Mutating a minibinder against a pentapeptide repeat protein

The target is a pentapeptide repeat-containing protein from the methanotrophic gill symbiont of Bathymodiolus japonicus.

Target sequence: MNRKMKHKICLSSTDMSNTIIVNTDLSNAVLIDTDLIYTDLSGTDLSHADLTCANLTGCILHGTNLTGTDLRGAILTRAKYTPEQIESAITDETTIF

Starting minibinder: NMAAILQRGAVYFQQNSGDELMEVLFPLVIKQLSKSYSEEELSEMVPVAIEVIEEEMEEHEEIDIHVLIRRTIEEYRRRRQ

All structures and changes in binding described here come from computer prediction, not from laboratory measurement.

The first design mutates the binder with Glu20→Asp and Ile65→Glu, and is expected to reduce affinity sharply. Ile65, in helix 4, rests against the target's Leu11 and makes backbone hydrogen bonds with its Cys10, while Glu20, in helix 2, only grazes the target. The mutant cannot be placed on the target with any confidence. A charge beside a hydrophobic leucine is a plausible cause, though the mutations are not tested separately. The starting sequence remains the best design so far.

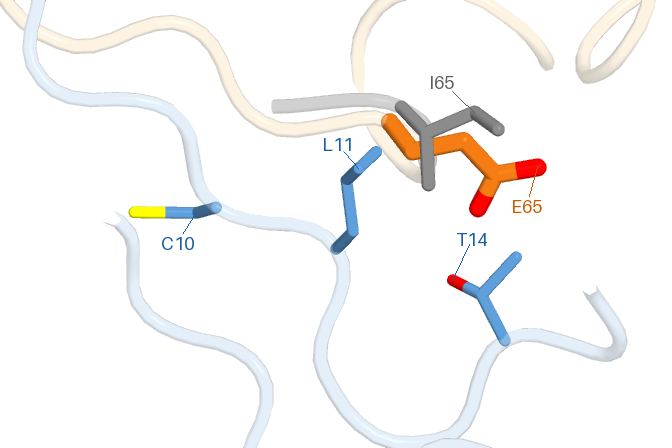
Ile65→Glu near the target's Cys10, Leu11 and Thr14, with the old side chain gray, the new one orange and target residues blue. In every panel, a dashed line is a polar contact in that particular model; a bond that most other predictions lack is treated as absent in the text.

Glu20→Val with Glu62→Tyr ranks higher than the start. On the binder's strand, Glu62 hardly reaches the target's Lys8, whereas the tyrosine lies against both Lys8 and Cys10. Val20 makes little contact, but it removes a negative charge from near the target's Asp25, which may ease repulsion. Either change could be responsible, and both are carried forward.

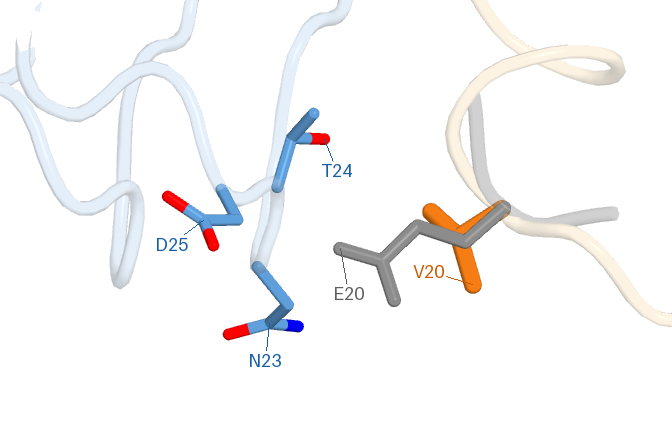
Glu20→Val beside the target's Asn23, Thr24 and Asp25.

The combination of Leu25→Asn, Leu28→Ile, Met57→Trp and Tyr62→Trp is strongly disfavored by the calculation. Trp57 adds a hydrogen bond to the target's His7, and Trp62 extends to its Val30, but helix 2 loses ground. Ile28 no longer reaches the target's Thr19, the binder's Leu21 leaves His7 and Ile9, and its Val24 leaves Ile21. Asn25 also presses a polar group against the target's Ile9. The lost hydrophobic packing may outweigh the additions, and the mutations are dropped.

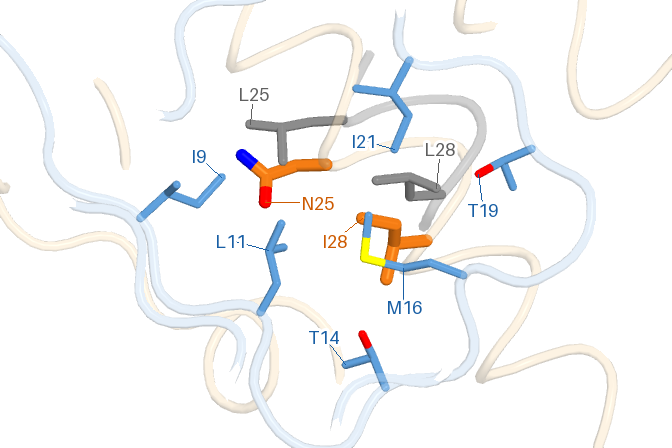
Leu28→Ile and Leu25→Asn among the target's Ile9, Leu11, Thr14, Met16, Thr19 and Ile21.

Val20→Arg together with Met57→Phe is predicted to boost binding. Where the valine only brushes the surface, the long arginine lies along the target's Thr24 and hydrogen-bonds to it and to the backbone of Val22. Phe57, in helix 3, keeps the methionine's backbone hydrogen bond and packing with the target's His7, now using an aromatic ring. The binder's Leu25 also settles against Ile9, although its Leu21 loses His7. This becomes the best design so far.

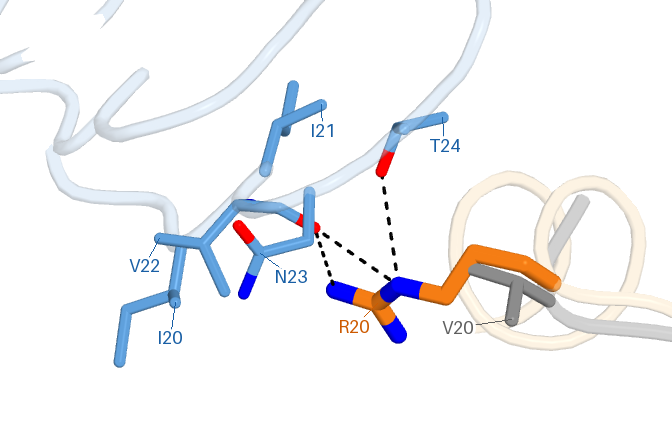
Val20→Arg alongside the target's Ile20, Ile21, Val22, Asn23 and Thr24.

With Lys31→Arg and Phe57→Glu, the design ranks much lower. Arg31, in helix 2, forms a salt bridge with the target's Asp15 and hydrogen bonds with Asp15 and Ser17, where the lysine in this model simply leans on Asp15. Glu57 still touches His7, but replaces a nonpolar ring with a charge. Elsewhere, the binder's Arg20 loses its hydrogen bond to Thr24, and its Leu25 and Leu28 slip off Ile9 and Thr19. New polar contacts in one spot apparently fail to offset these losses, and neither mutation is kept.

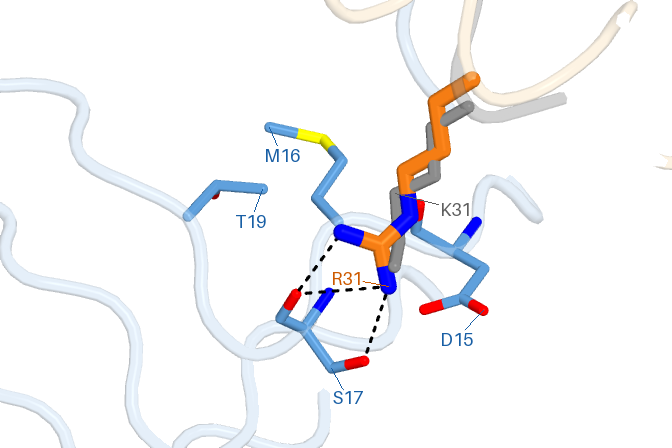
Lys31→Arg near the target's Asp15, Met16, Ser17 and Thr19.

Tyr62→Val and Arg80→Asn leave predicted affinity about the same. The valine gives up most of the tyrosine's contact with the target's Lys8 and Cys10, and the binder's Leu28 loses Leu11. Position 80, in helix 4, has no lasting contact with either side chain. The tyrosine's packing thus seems dispensable, but with no gain, the best design so far is unchanged.

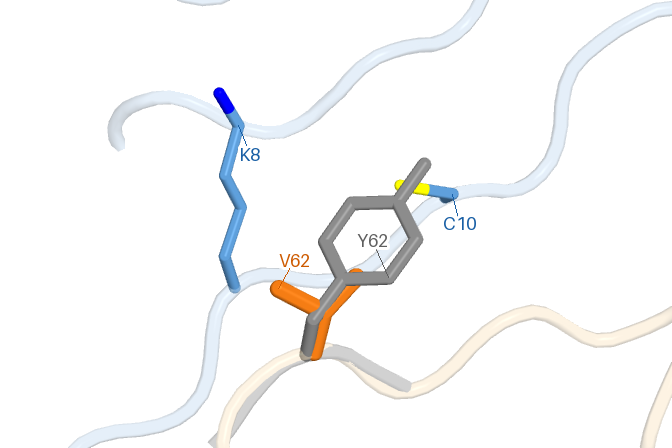
Tyr62→Val beside the target's Lys8 and Cys10.

The next design, Lys35→Asn with Ile65→Val, is disfavored by the calculation. Lys35, in helix 2, forms a salt bridge with the target's Asp15, and the shorter, neutral asparagine loses touch altogether. Val65 retains the backbone bonds to Cys10 and the contact with Leu11, though with one carbon fewer. The missing salt bridge is the most visible explanation, but the smaller side chain may contribute. Both mutations are discarded.

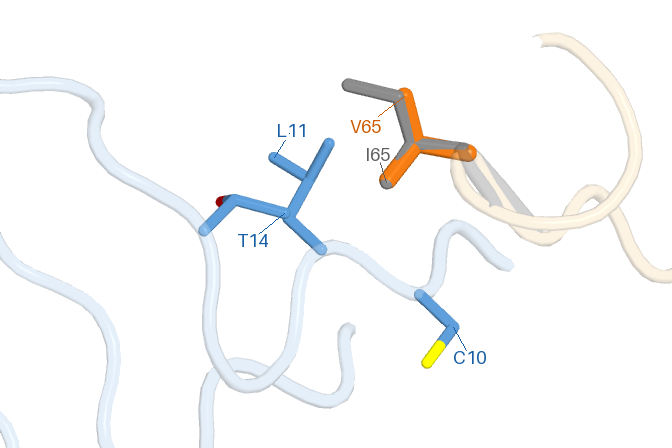
Ile65→Val near the target's Cys10, Leu11 and Thr14.

Leu25→Val paired with Ile65→Met is predicted to diminish binding. The shorter Val25 scarcely reaches the target's Ile9, which the leucine touches closely. Met65 keeps Cys10 and Leu11 and extends to Thr14, but the binder's Gln32 loses Thr14, and its His66 loses a hydrogen bond to the backbone of Ser12. The longer side chain may displace its neighbors more than it adds to them. The pair is set aside.

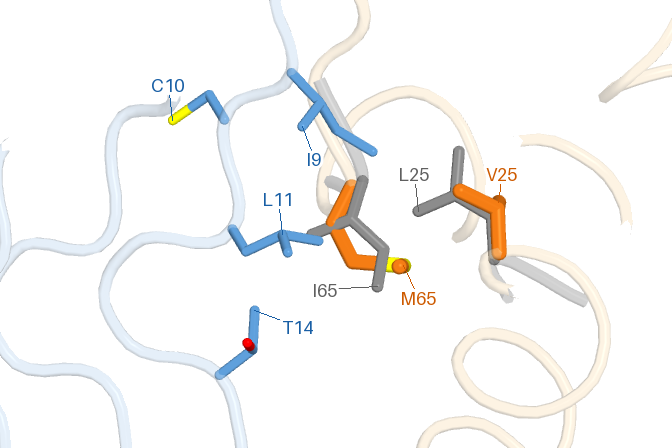
Ile65→Met and Leu25→Val with the target's Ile9, Cys10, Leu11 and Thr14.

Leu21→Ala and Glu61→Ile together rank lower. The alanine, in helix 2, is too small to cover the target's Ile9 as the leucine does, although the binder's Phe57 now touches that residue. In the loop before the strand, Ile61 preserves the backbone pairing with the target's Lys8 but loses the glutamate's contact with Met5. The binder's Arg20 also loses its hydrogen bond to Thr24, and its Leu28 leaves Leu11. Thinner packing is a likely cause, and the design is not retained.

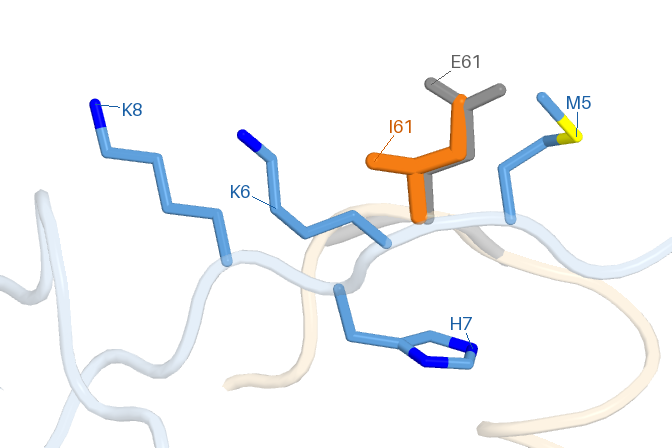
Glu61→Ile next to the target's Met5, Lys6, His7 and Lys8.

Introducing Lys31→Glu and Ile65→Leu is expected to reduce affinity greatly. Glu31 makes no stable contact where the lysine meets the target's Asp15, as one would expect if two negative charges repel. Leu65 maintains the isoleucine's contacts and adds Thr14. Along helix 2, Leu28 comes away from the target's Leu11 and Thr19, and Arg20 loses its hydrogen bond to Thr24. The charge reversal is the more obvious suspect, but it is not isolated. Neither change is adopted.

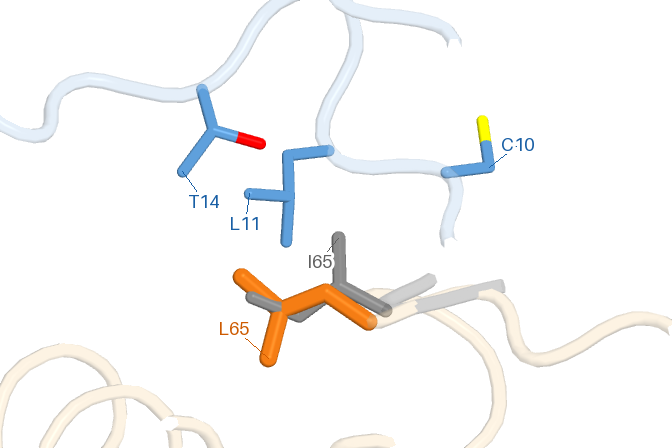
Ile65→Leu beside the target's Cys10, Leu11 and Thr14.

A design with Phe57→Leu and Ile65→Thr ranks far lower. Both new residues keep their predecessors' partners on the target: His7 for position 57, and Cys10 and Leu11 for position 65. The binder's Leu25 and Leu28 lose Ile9 and Thr19, while its Leu21 regains His7. These shifts hardly explain so large a drop. Threonine's hydroxyl may suit Leu11 poorly, and leucine may cover His7 less well than a ring. Phe57 and Ile65 stay.

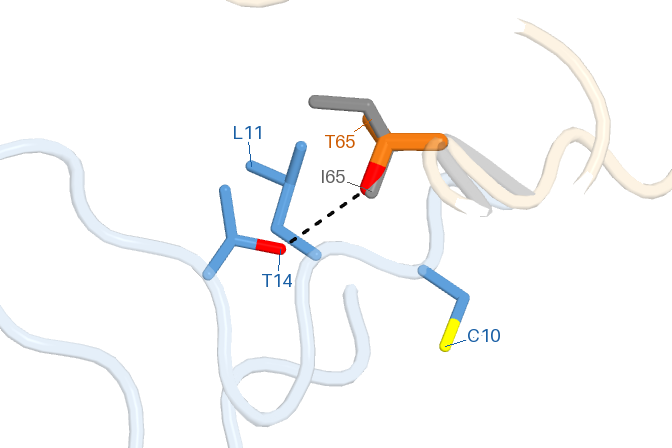
Ile65→Thr facing the target's Cys10, Leu11 and Thr14.

Arg20→Val with Asp64→Trp is predicted to diminish binding substantially. Returning to valine removes the arginine's hydrogen bonds to the target's Val22 and Thr24. On the strand, Trp64 touches Cys10 just as the aspartate does, and its bulk finds no new partner. The binder's Glu61, Tyr62 and Leu28 lose Met5, Cys10 and Thr19, respectively. The result fits a useful role for Arg20, though the tryptophan may also disturb the strand, and the design is abandoned.

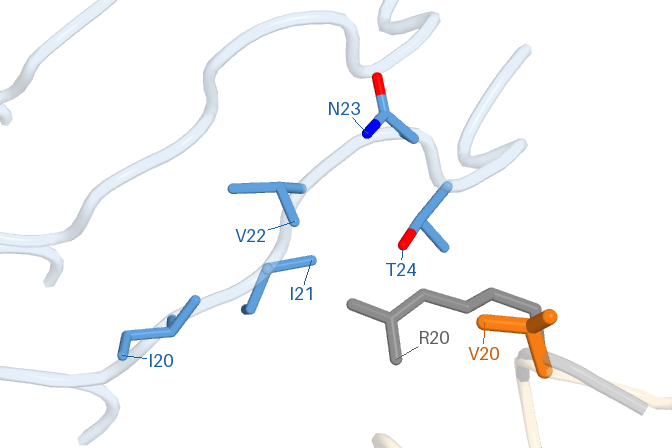
Arg20→Val near the target's Ile20, Ile21, Val22, Asn23 and Thr24.

Combining Gln7→Arg, Pro27→Met, Tyr62→Val and Arg80→Asn is expected to enhance affinity. The latter two made no difference as a pair, which points toward the former two. Position 7, in helix 1, stays clear of the target. Met27, however, reaches the target's Thr19 where proline has no steady contact, and removing a proline may stabilize helix 2. The binder's Lys31 gains a salt bridge with Asp15 and contact with Thr19, although its Leu25 and Leu28 release Ile9 and Thr19. All four mutations enter the best design so far.

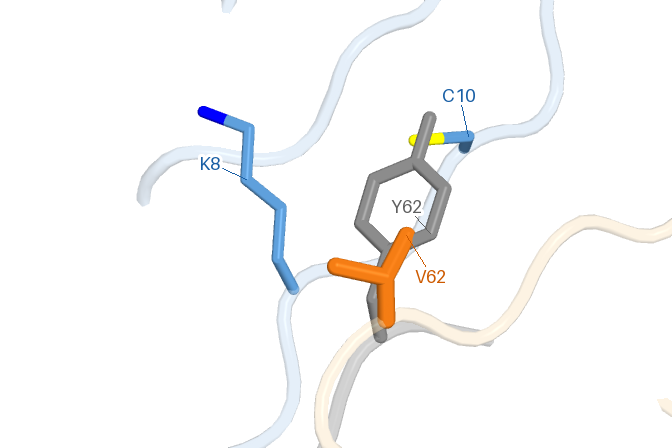
Tyr62→Val next to the target's Lys8 and Cys10.

The set Met27→Val, Phe57→Trp, Glu61→Lys and Ile63→Met is disfavored by the calculation. Trp57, Lys61 and Met63 keep the same target partners as the residues they replace, from Met5 to Cys10. The clearest loss is at the target's Thr19, which the short Val27 hardly reaches and the binder's Lys31 no longer touches. This is consistent with a need for length at position 27, though any of the four could contribute. None is carried forward.

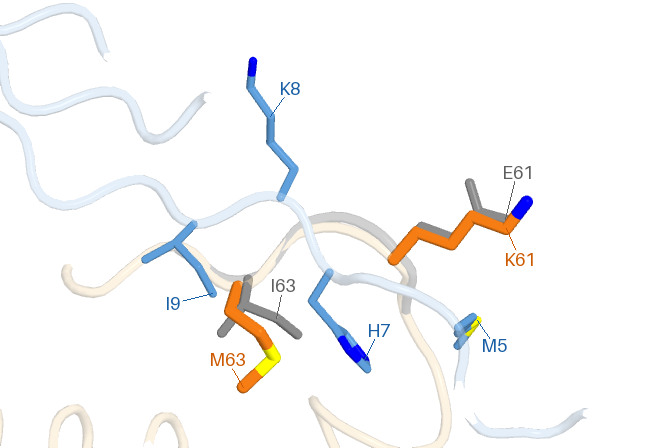
Ile63→Met and Glu61→Lys with the target's Met5, His7, Lys8 and Ile9.

Leu21→Pro and Ile65→Leu yield a design that ranks lower. Pro21 touches the target's Thr24 instead of covering Ile9, and proline can distort a helix because it lacks a backbone hydrogen bond donor. Further along helix 2, Lys31 loses its salt bridge with the target's Asp15, and Lys35 stops lying against that residue. Leu65 matches the isoleucine's contacts, so a shifted helix is a reasonable explanation. The best design so far stands.

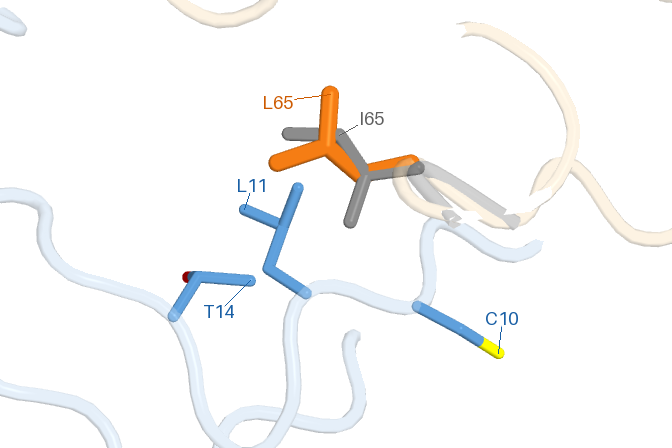
Ile65→Leu against the target's Cys10, Leu11 and Thr14.

Making Val24→Leu, Gln32→Arg, Glu61→Asp and Ile63→Thr is strongly disfavored by the calculation. On the strand, Thr63 keeps the backbone pairing with the target's Lys8 and Cys10, but trades packing against His7 and Ile9 for a hydrogen bond to His7. The shorter Asp61 loses Met5. In helix 2, Arg32 loses the glutamine's hydrogen bond to the backbone of Asp15, and Leu24 swaps the target's Thr24 for its Leu26. With losses so widespread, no single mutation can be blamed, and all are dropped.

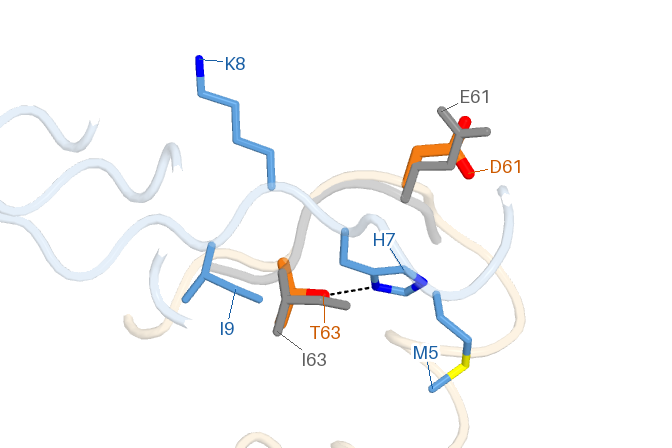
Ile63→Thr and Glu61→Asp near the target's Met5, His7, Lys8 and Ile9.

The best design overall carries Gln7→Arg, Glu20→Arg, Pro27→Met, Met57→Phe, Glu62→Val and Arg80→Asn. It ranks far higher than the start, and its interface is predicted with confidence.

Final sequence: NMAAILRRGAVYFQQNSGDRLMEVLFMLVIKQLSKSYSEEELSEMVPVAIEVIEEEFEEHEVIDIHVLIRRTIEEYRRRNQ

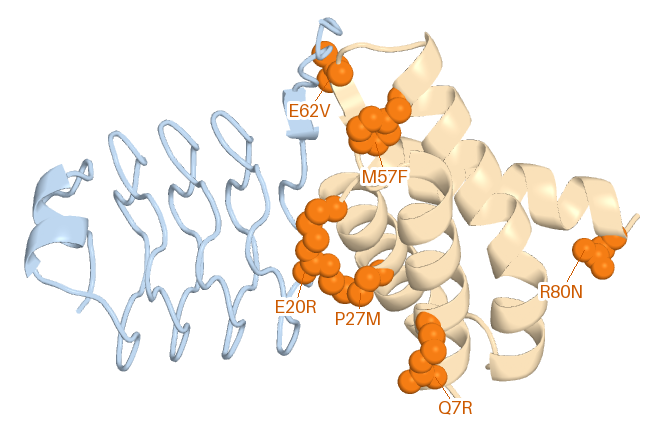
The final complex, with the target pale blue, the binder pale orange and side chains that differ from the start as orange spheres.

The predictions favor a binder whose backbone pairs with the target's Lys8 and Cys10 through positions 61, 63 and 65, backed by hydrophobic side chains. Ile63 and Phe57 cover the target's His7, Ile63 and Leu21 cover Ile9, and Ile65 and Leu28 cover Leu11. Every design replacing Ile65 ranks lower, although each also carries another mutation. Position 62 accepts either tyrosine or valine.

Along helix 2, the calculations favor a long hydrogen bond donor, Arg20, for the target's Val22 and Thr24, the compact Val24 against its Ile21, and the long Met27 against its Thr19. Lys31 and Lys35 supply positive charge for the target's Asp15, and Gln32 bonds to that residue's backbone. They disfavor designs that place an acid opposite Asp15, introduce proline into helix 2, or put smaller or polar side chains over Ile9 and Leu11, even when those designs gain hydrogen bonds.